Client: What chemical problem does this site on ribonuclease H from Ehrlichia chaffeensis pose for an antibody Fv?

Target: MKDELNKVVIYTDGACSGNPGPGGWAAVLLFDDNEKTICGNDSDTTNNRMELTAVIEALKLLKVAYNVDLYTDSVYVKDGITLWIRKWKVNGWKTANKMPVKNLELWLELDSLANFHKVTWYWVRAHVGDLYNQKADMLARSQIVR

Starting design: VH: QVQLQESGPGLVKPSETLSLTCTVSGFSYTLTKDHWVRQAPGKGLEWLGVIDNSGKTTYNTPFTSRLTISVDTSKNQFSLKLSSVTAADTAVYYCARQTALYLKHWGQGTLVTVSS VL: EIVLTQSPDFQSVTPKEKVTITCRASQSVADFLHWYQQKPDQSPKLLIKHATSLESGIPSRFSGSGSGTDFTLTINSLEAEDAATYYCQQHYTDLLTFGQGTKLEIK

Structure prediction before any mutation:
Amino acid sequence: MKDELNKVVIYTDGACSGNPGPGGWAAVLLFDDNEKTICGNDSDTTNNRMELTAVIEALKLLKVAYNVDLYTDSVYVKDGITLWIRKWKVNGWKTANKMPVKNLELWLELDSLANFHKVTWYWVRAHVGDLYNQKADMLARSQIVR
Amino acid sequence: QVQLQESGPGLVKPSETLSLTCTVSGFSYTLTKDHWVRQAPGKGLEWLGVIDNSGKTTYNTPFTSRLTISVDTSKNQFSLKLSSVTAADTAVYYCARQTALYLKHWGQGTLVTVSS
Amino acid sequence: EIVLTQSPDFQSVTPKEKVTITCRASQSVADFLHWYQQKPDQSPKLLIKHATSLESGIPSRFSGSGSGTDFTLTINSLEAEDAATYYCQQHYTDLLTFGQGTKLEIK
Repeated sequence: MKDELNKVVIYTDGACSGNPGPGGWAAVLLFDDNEKTICGNDSDTTNNRMELTAVIEALKLLKVAYNVDLYTDSVYVKDGITLWIRKWKVNGWKTANKMPVKNLELWLELDSLANFHKVTWYWVRAHVGDLYNQKADMLARSQIVR
Repeated sequence: QVQLQESGPGLVKPSETLSLTCTVSGFSYTLTKDHWVRQAPGKGLEWLGVIDNSGKTTYNTPFTSRLTISVDTSKNQFSLKLSSVTAADTAVYYCARQTALYLKHWGQGTLVTVSS
Repeated sequence: EIVLTQSPDFQSVTPKEKVTITCRASQSVADFLHWYQQKPDQSPKLLIKHATSLESGIPSRFSGSGSGTDFTLTINSLEAEDAATYYCQQHYTDLLTFGQGTKLEIK
């Protein structure tokens, strides 16, 4: 038989009331034999930081390498993973204006986790209700403490 | 491990109602979408409809007047009723459970023959 | 209704050949296009999800490409066990549709 990694499907979402402001994040992890939910908050944060945190915390929960199918509706995460990280690694993690990349510590951690696991990224669209994307959204919003 | 098994009569008379049940065993997620798909002998796959764990359904357009899909979450079962059947409804009927946006888990299928 | 048209309907193939099967959607389905394999007297089996992502346990000789309206399933060095019917399926809307199927037989 093949030596494939164990598989997990992950849905993540982040939310923030203000920019900056109180925020929440959530992830739902679907294993072959169980469903697990994690969530948290931050009293002074941004939506983009909560989106990144949701992904990071979900991947950190996995203590061995997994074959991960990860679903997010964050354009920020999508653009970072598919476009920006390659350029950032070449230019020393700076923007075109020579400013340090925003949220650099989170991006570094995410990049490390994405290399440890085998992550395939899927971008959620609001055309057909994916029940677990909706659950992650509601959980993230519910974590916001005013 | 999730397993699906179709059950019901293999022979149905024309004009009567075809009735099948799918029993799901193994671990079940808290949110589910479950489908019926059929395949006439020698033909391709035809999607019939879907039901979620709250009982919300969507039916393929040709079947909206004849098809009822229902769910009993306490028994981990969902079912299909197709009224006013004809020989054209002879097929192997599959139940399937959705993961994300694709049909990952399938039953073995059960042949239903519509004949006098 | 989104119609999926596969080509060819049937192909007789020699082991070790590269096989290409196409699926064309009547409108864009983005990457919400999935491929299934069905061997005789068996249930369909998921091969490729989201146009390009190989399902766990599927041999690497299978690959998928495309987005929008034009999609391709490739078997890069056919093996005898790959004789089956292949279906594309879209879930861009809640009204799922399947392609008509492509049957591969071994010469």

Consultant: Its strands, helices and loops mix exposed hydrophobic side chains with charges of both signs, so a binder must cover nonpolar surface while accommodating the polar groups beside it. All structures and effects here are computed, not measured, with each effect resting on a structure prediction model's interface score. Numbering is sequential along each chain, and residues without a VH or VL label are the target's.

Client: What happens with VH D52E and VL A30E?

Consultant: The pair is predicted to improve binding. VH D52 only grazes target L131, whereas the longer glutamate rests against it. VL A30 has no consistent partner, but glutamate there forms a salt bridge with R125. Either mutation could be responsible, and both enter the working design.

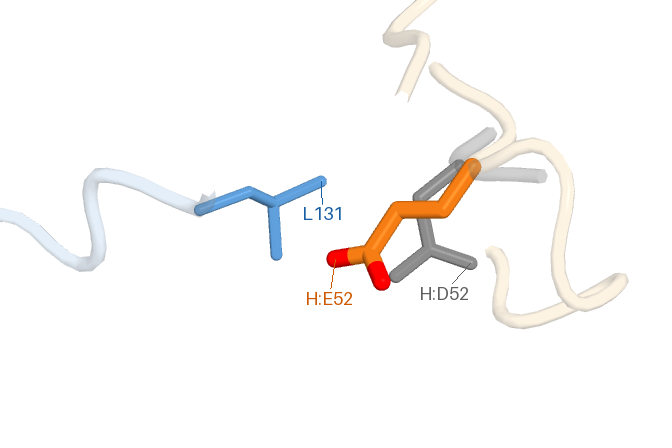
VH D52E is shown beside target L131, with the old side chain gray, the new one orange and the target blue. These views use one predicted model apiece and draw its polar contacts as dashes; the text goes by what most predictions agree on, which may be fewer bonds.

Client: And VH T30S with VH K33Q?

Consultant: The score is about level, so the working design stays. In CDR-H1, serine keeps threonine's hydrogen bonds to target E35, Y132 and K135, though it gives up the packing against E35. Glutamine, like lysine, bonds to the G129 backbone and touches L131. Neither the threonine methyl nor the lysine charge seems essential.

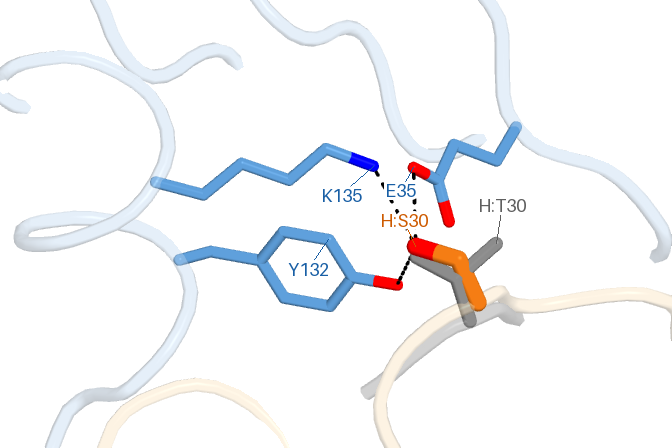
VH T30S is shown with target E35, Y132 and K135.

Client: What about VH T30M and VH K33N at the same positions?

Consultant: That variant is expected to be a weaker binder and is set aside. Methionine retains the backbone hydrogen bonds but has no hydroxyl for the side-chain bonds to E35, Y132 and K135. Asparagine preserves the contacts of VH K33, so the missing hydroxyl is the likelier cause, although it is not isolated.

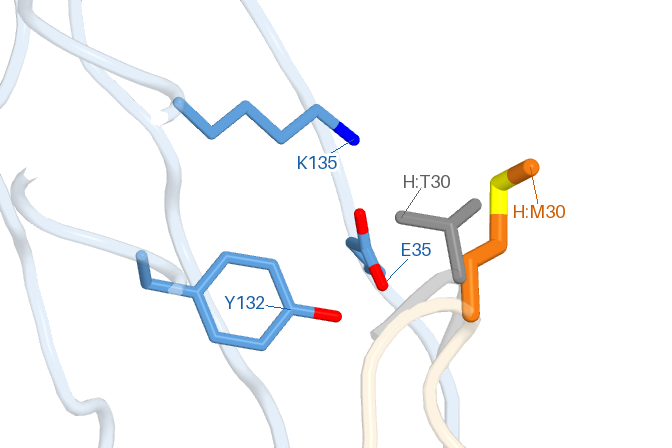
VH T30M appears beside target E35, Y132 and K135.

Client: How do VH L31D and VH K33W fare?

Consultant: The predicted effect is strongly negative, and neither is kept. The variant cannot be placed reliably on the target, so its contacts are unknown. VH L31 normally nestles against L131, Y132 and K135 on a target helix. Burying a carboxylate there may be costly, and tryptophan may not fit where lysine meets L131.

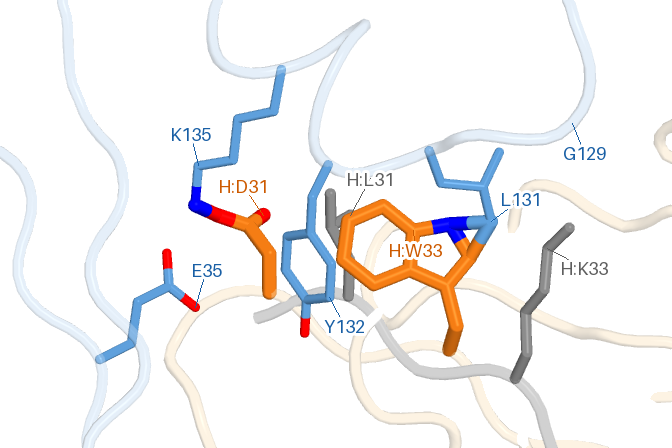
VH L31D and VH K33W are shown with target E35, G129, L131, Y132 and K135.

Client: What does VH Y102W do alone?

Consultant: It is predicted to impair binding greatly, so tyrosine stays. This CDR-H3 residue only brushes target D69 and Y71, while tryptophan lies against Y71. The contacts do not explain the loss.

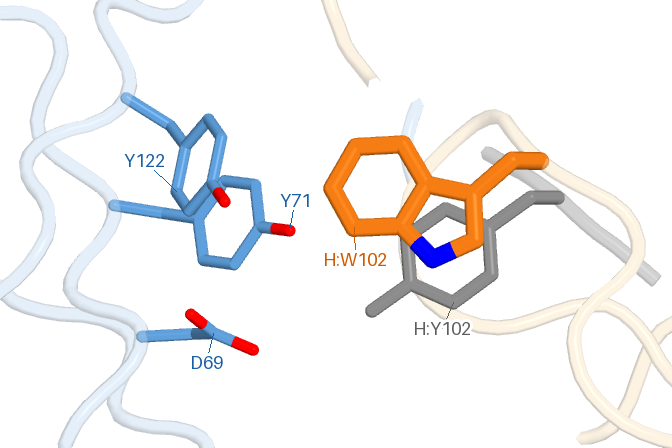
VH Y102W is drawn near target D69, Y71 and Y122.

Client: And VH Y29A?

Consultant: It is far inferior by the score and is dropped. The tyrosine rests on target L30 and N34 and hydrogen-bonds to the F31 backbone. Alanine loses all of that and merely skims E35 and Y132. The neighboring backbone bond from VH S28 to D33 also disappears. VH F27 picks up contacts, but apparently cannot replace the tyrosine as an anchor.

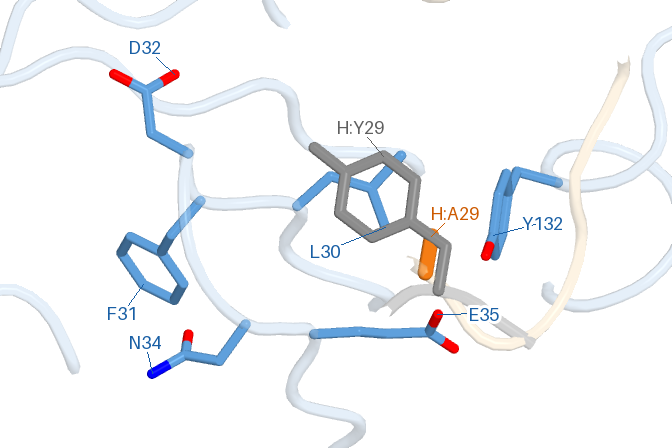
VH Y29A is shown among target L30, F31, N34, E35 and Y132.

Client: What comes of VH K104L with VL F32Y?

Consultant: This variant is expected to be a stronger binder and becomes the working design. VH K104 sits close to target K7, and leucine removes that pairing of like charges while making little contact itself. VL Y32 keeps a ring against V128 and trades packing on R125 for a hydrogen bond to its backbone. Both changes are chemically sensible, but their contributions cannot be separated.

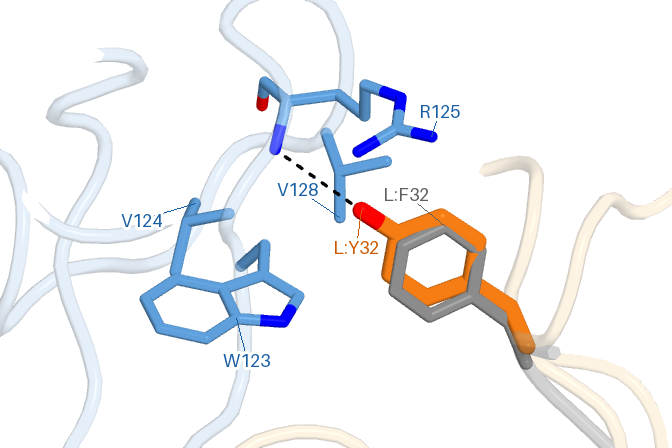
VL F32Y appears with target W123, V124, R125 and V128.

Client: How about VH S28T and VL Y92F?

Consultant: The predicted effect is neutral, and neither is carried forward. Threonine keeps the backbone-to-backbone bond with target D33 and adds another bond to that backbone, but loses serine's contact with N34. VL F92 lies against H127 just as tyrosine does, suggesting that the hydroxyl is dispensable.

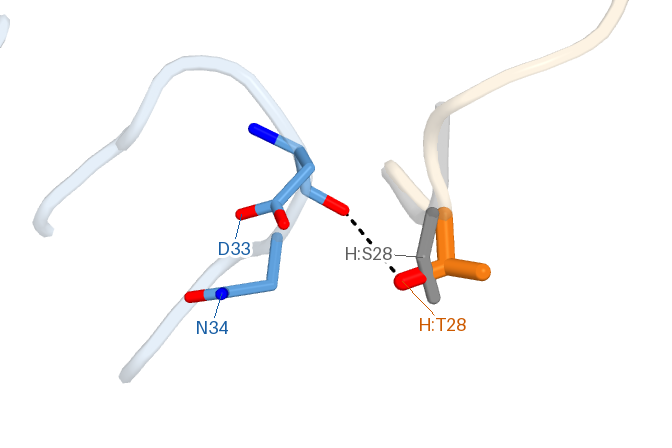
VH S28T is shown beside target D33 and N34.

Client: What about VH E52L plus VL K49W?

Consultant: A much weaker binder is expected, so the working design stands. No dependable model of the complex emerges. Tryptophan cannot reproduce the salt bridge from framework residue VL K49 to target D69, which is a plausible cause, but replacing the glutamate beside L131 could also matter.

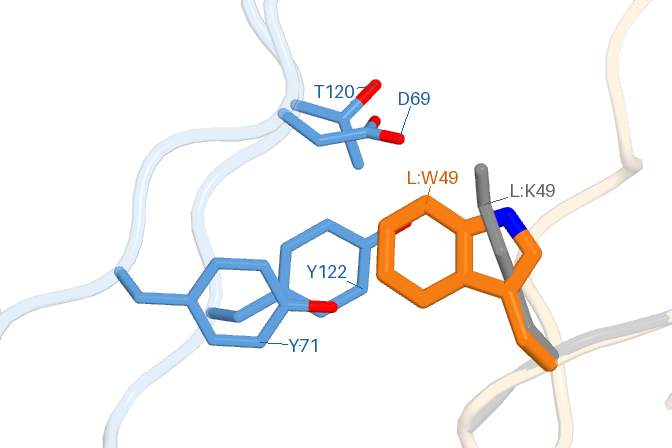
VL K49W, laid onto the working design's pose, is shown with target D69, Y71, T120 and Y122.

Client: And VH T99L?

Consultant: It is superior by the score and joins the working design. Threonine in CDR-H3 scarcely reaches V9 on a target strand, whereas leucine settles against it. The longer, nonpolar side chain probably covers this hydrophobic spot better.

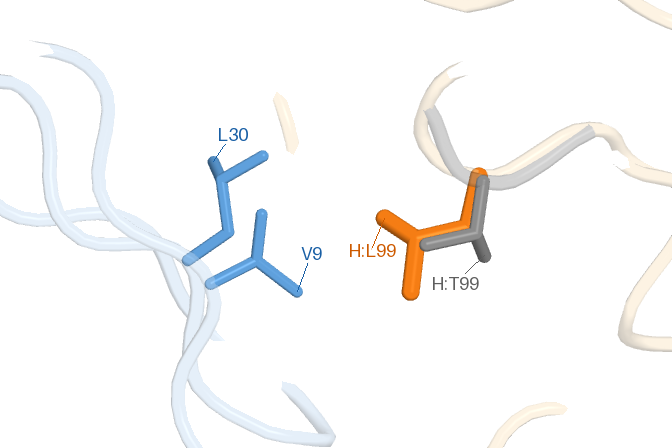
VH T99L is drawn with target V9 and L30.

Client: What follows from VH T30N and VH L31Y?

Consultant: Together they are predicted to impair binding severely, and both are discarded. Asparagine still bonds to target E35 but loses threonine's bond to K135. Tyrosine touches the same helix residues as leucine, though its bulk may shift the fit. Farther away, VL S56 loses contact with K7, and VL Y92 with H127. Neither mutation can be blamed alone.

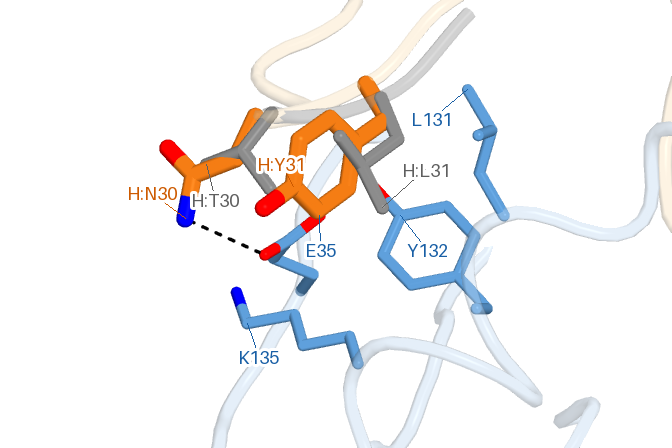
VH T30N and VH L31Y appear with target E35, L131, Y132 and K135.

Client: What does VL E30D do?

Consultant: Predicted binding is essentially unchanged, and glutamate stays. The shorter aspartate still forms the salt bridge with target R125, although VL Y92 leaves H127. Either acid length seems to serve.

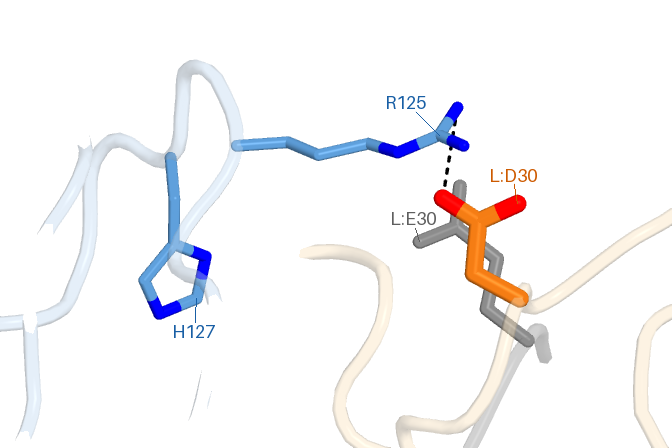
VL E30D is shown near target R125 and H127.

Client: And VH T32Y with VL S53W?

Consultant: The predicted effect is large and negative, so neither is adopted. VH residue 32 hardly meets target L131 in either form. VL W53 lies against T120 and Y122 but forfeits serine's hydrogen bond to Y122. That loss, or the added bulk at either position, may account for the result.

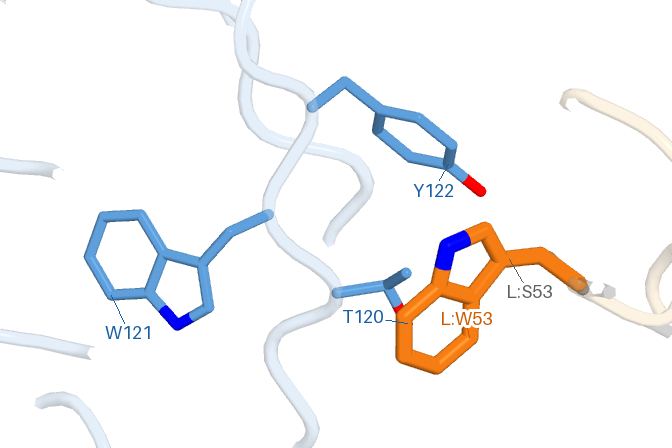
VL S53W is drawn beside target T120, W121 and Y122.

Client: How do VH S28Y and VL S56Y compare?

Consultant: The variant roughly ties with the working design by the score and does not replace it. VH Y28 loses the backbone bond to target D33. VL Y56 keeps serine's contact with K7 and adds packing and a hydrogen bond with E4. The changes may cancel, or each may matter little.

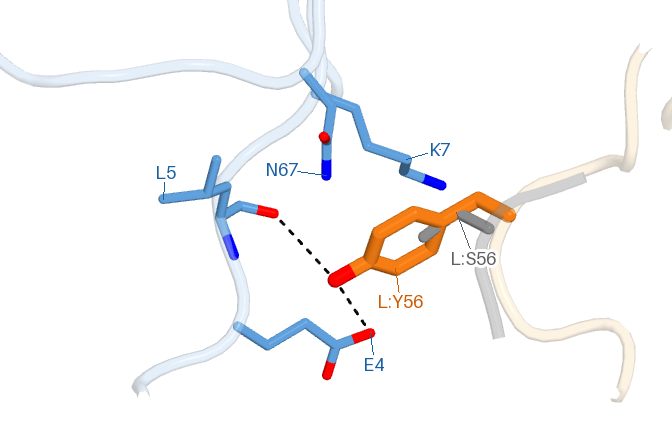
VL S56Y appears with target E4, L5, K7 and N67.

Client: Which design ranks highest overall?

Consultant: The one combining VH D52E, VH T99L and VH K104L with VL A30E and VL F32Y. It is expected to be a much stronger binder than the start, and its interface is modelled with confidence.

Its sequence: VH: QVQLQESGPGLVKPSETLSLTCTVSGFSYTLTKDHWVRQAPGKGLEWLGVIENSGKTTYNTPFTSRLTISVDTSKNQFSLKLSSVTAADTAVYYCARQLALYLLHWGQGTLVTVSS VL: EIVLTQSPDFQSVTPKEKVTITCRASQSVEDYLHWYQQKPDQSPKLLIKHATSLESGIPSRFSGSGSGTDFTLTINSLEAEDAATYYCQQHYTDLLTFGQGTKLEIK

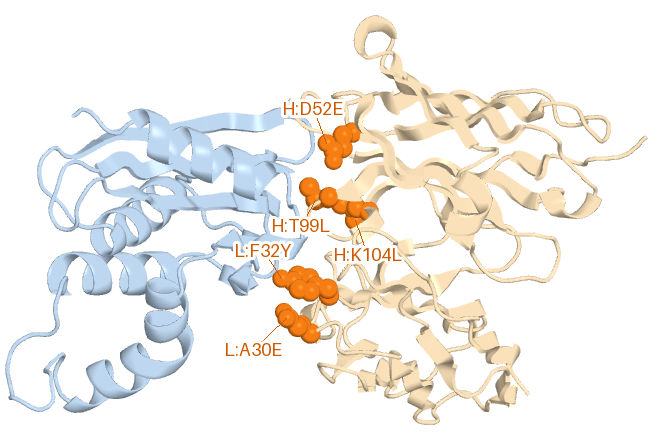
The final complex is shown with the target pale blue, the binder pale orange and the side chains that differ from the start as orange spheres.

Client: So what does this target want from a binder?

Consultant: In CDR-H1, the predictions favor tyrosine at VH 29 against target L30, a small hydroxyl side chain at VH 30 for E35 and K135, and leucine at VH 31 against the helix. They also favor leucine at VH 99 over V9, and glutamate at VH 52 beside L131.

On VL, they favor an acid at 30 for target R125, tyrosine at VL 32 for the R125 backbone, lysine at VL 49 for D69, and serine at VL 53 for Y122. Near K7, an uncharged VH 104 looks preferable.

They argue against trimming VH Y29, placing tryptophan at VH 102, putting charge or a large ring at VH 31, and exchanging polar partners for bulk. Many of these preferences come from paired mutations, so the clearest evidence concerns VH 29, VH 99 and VH 102.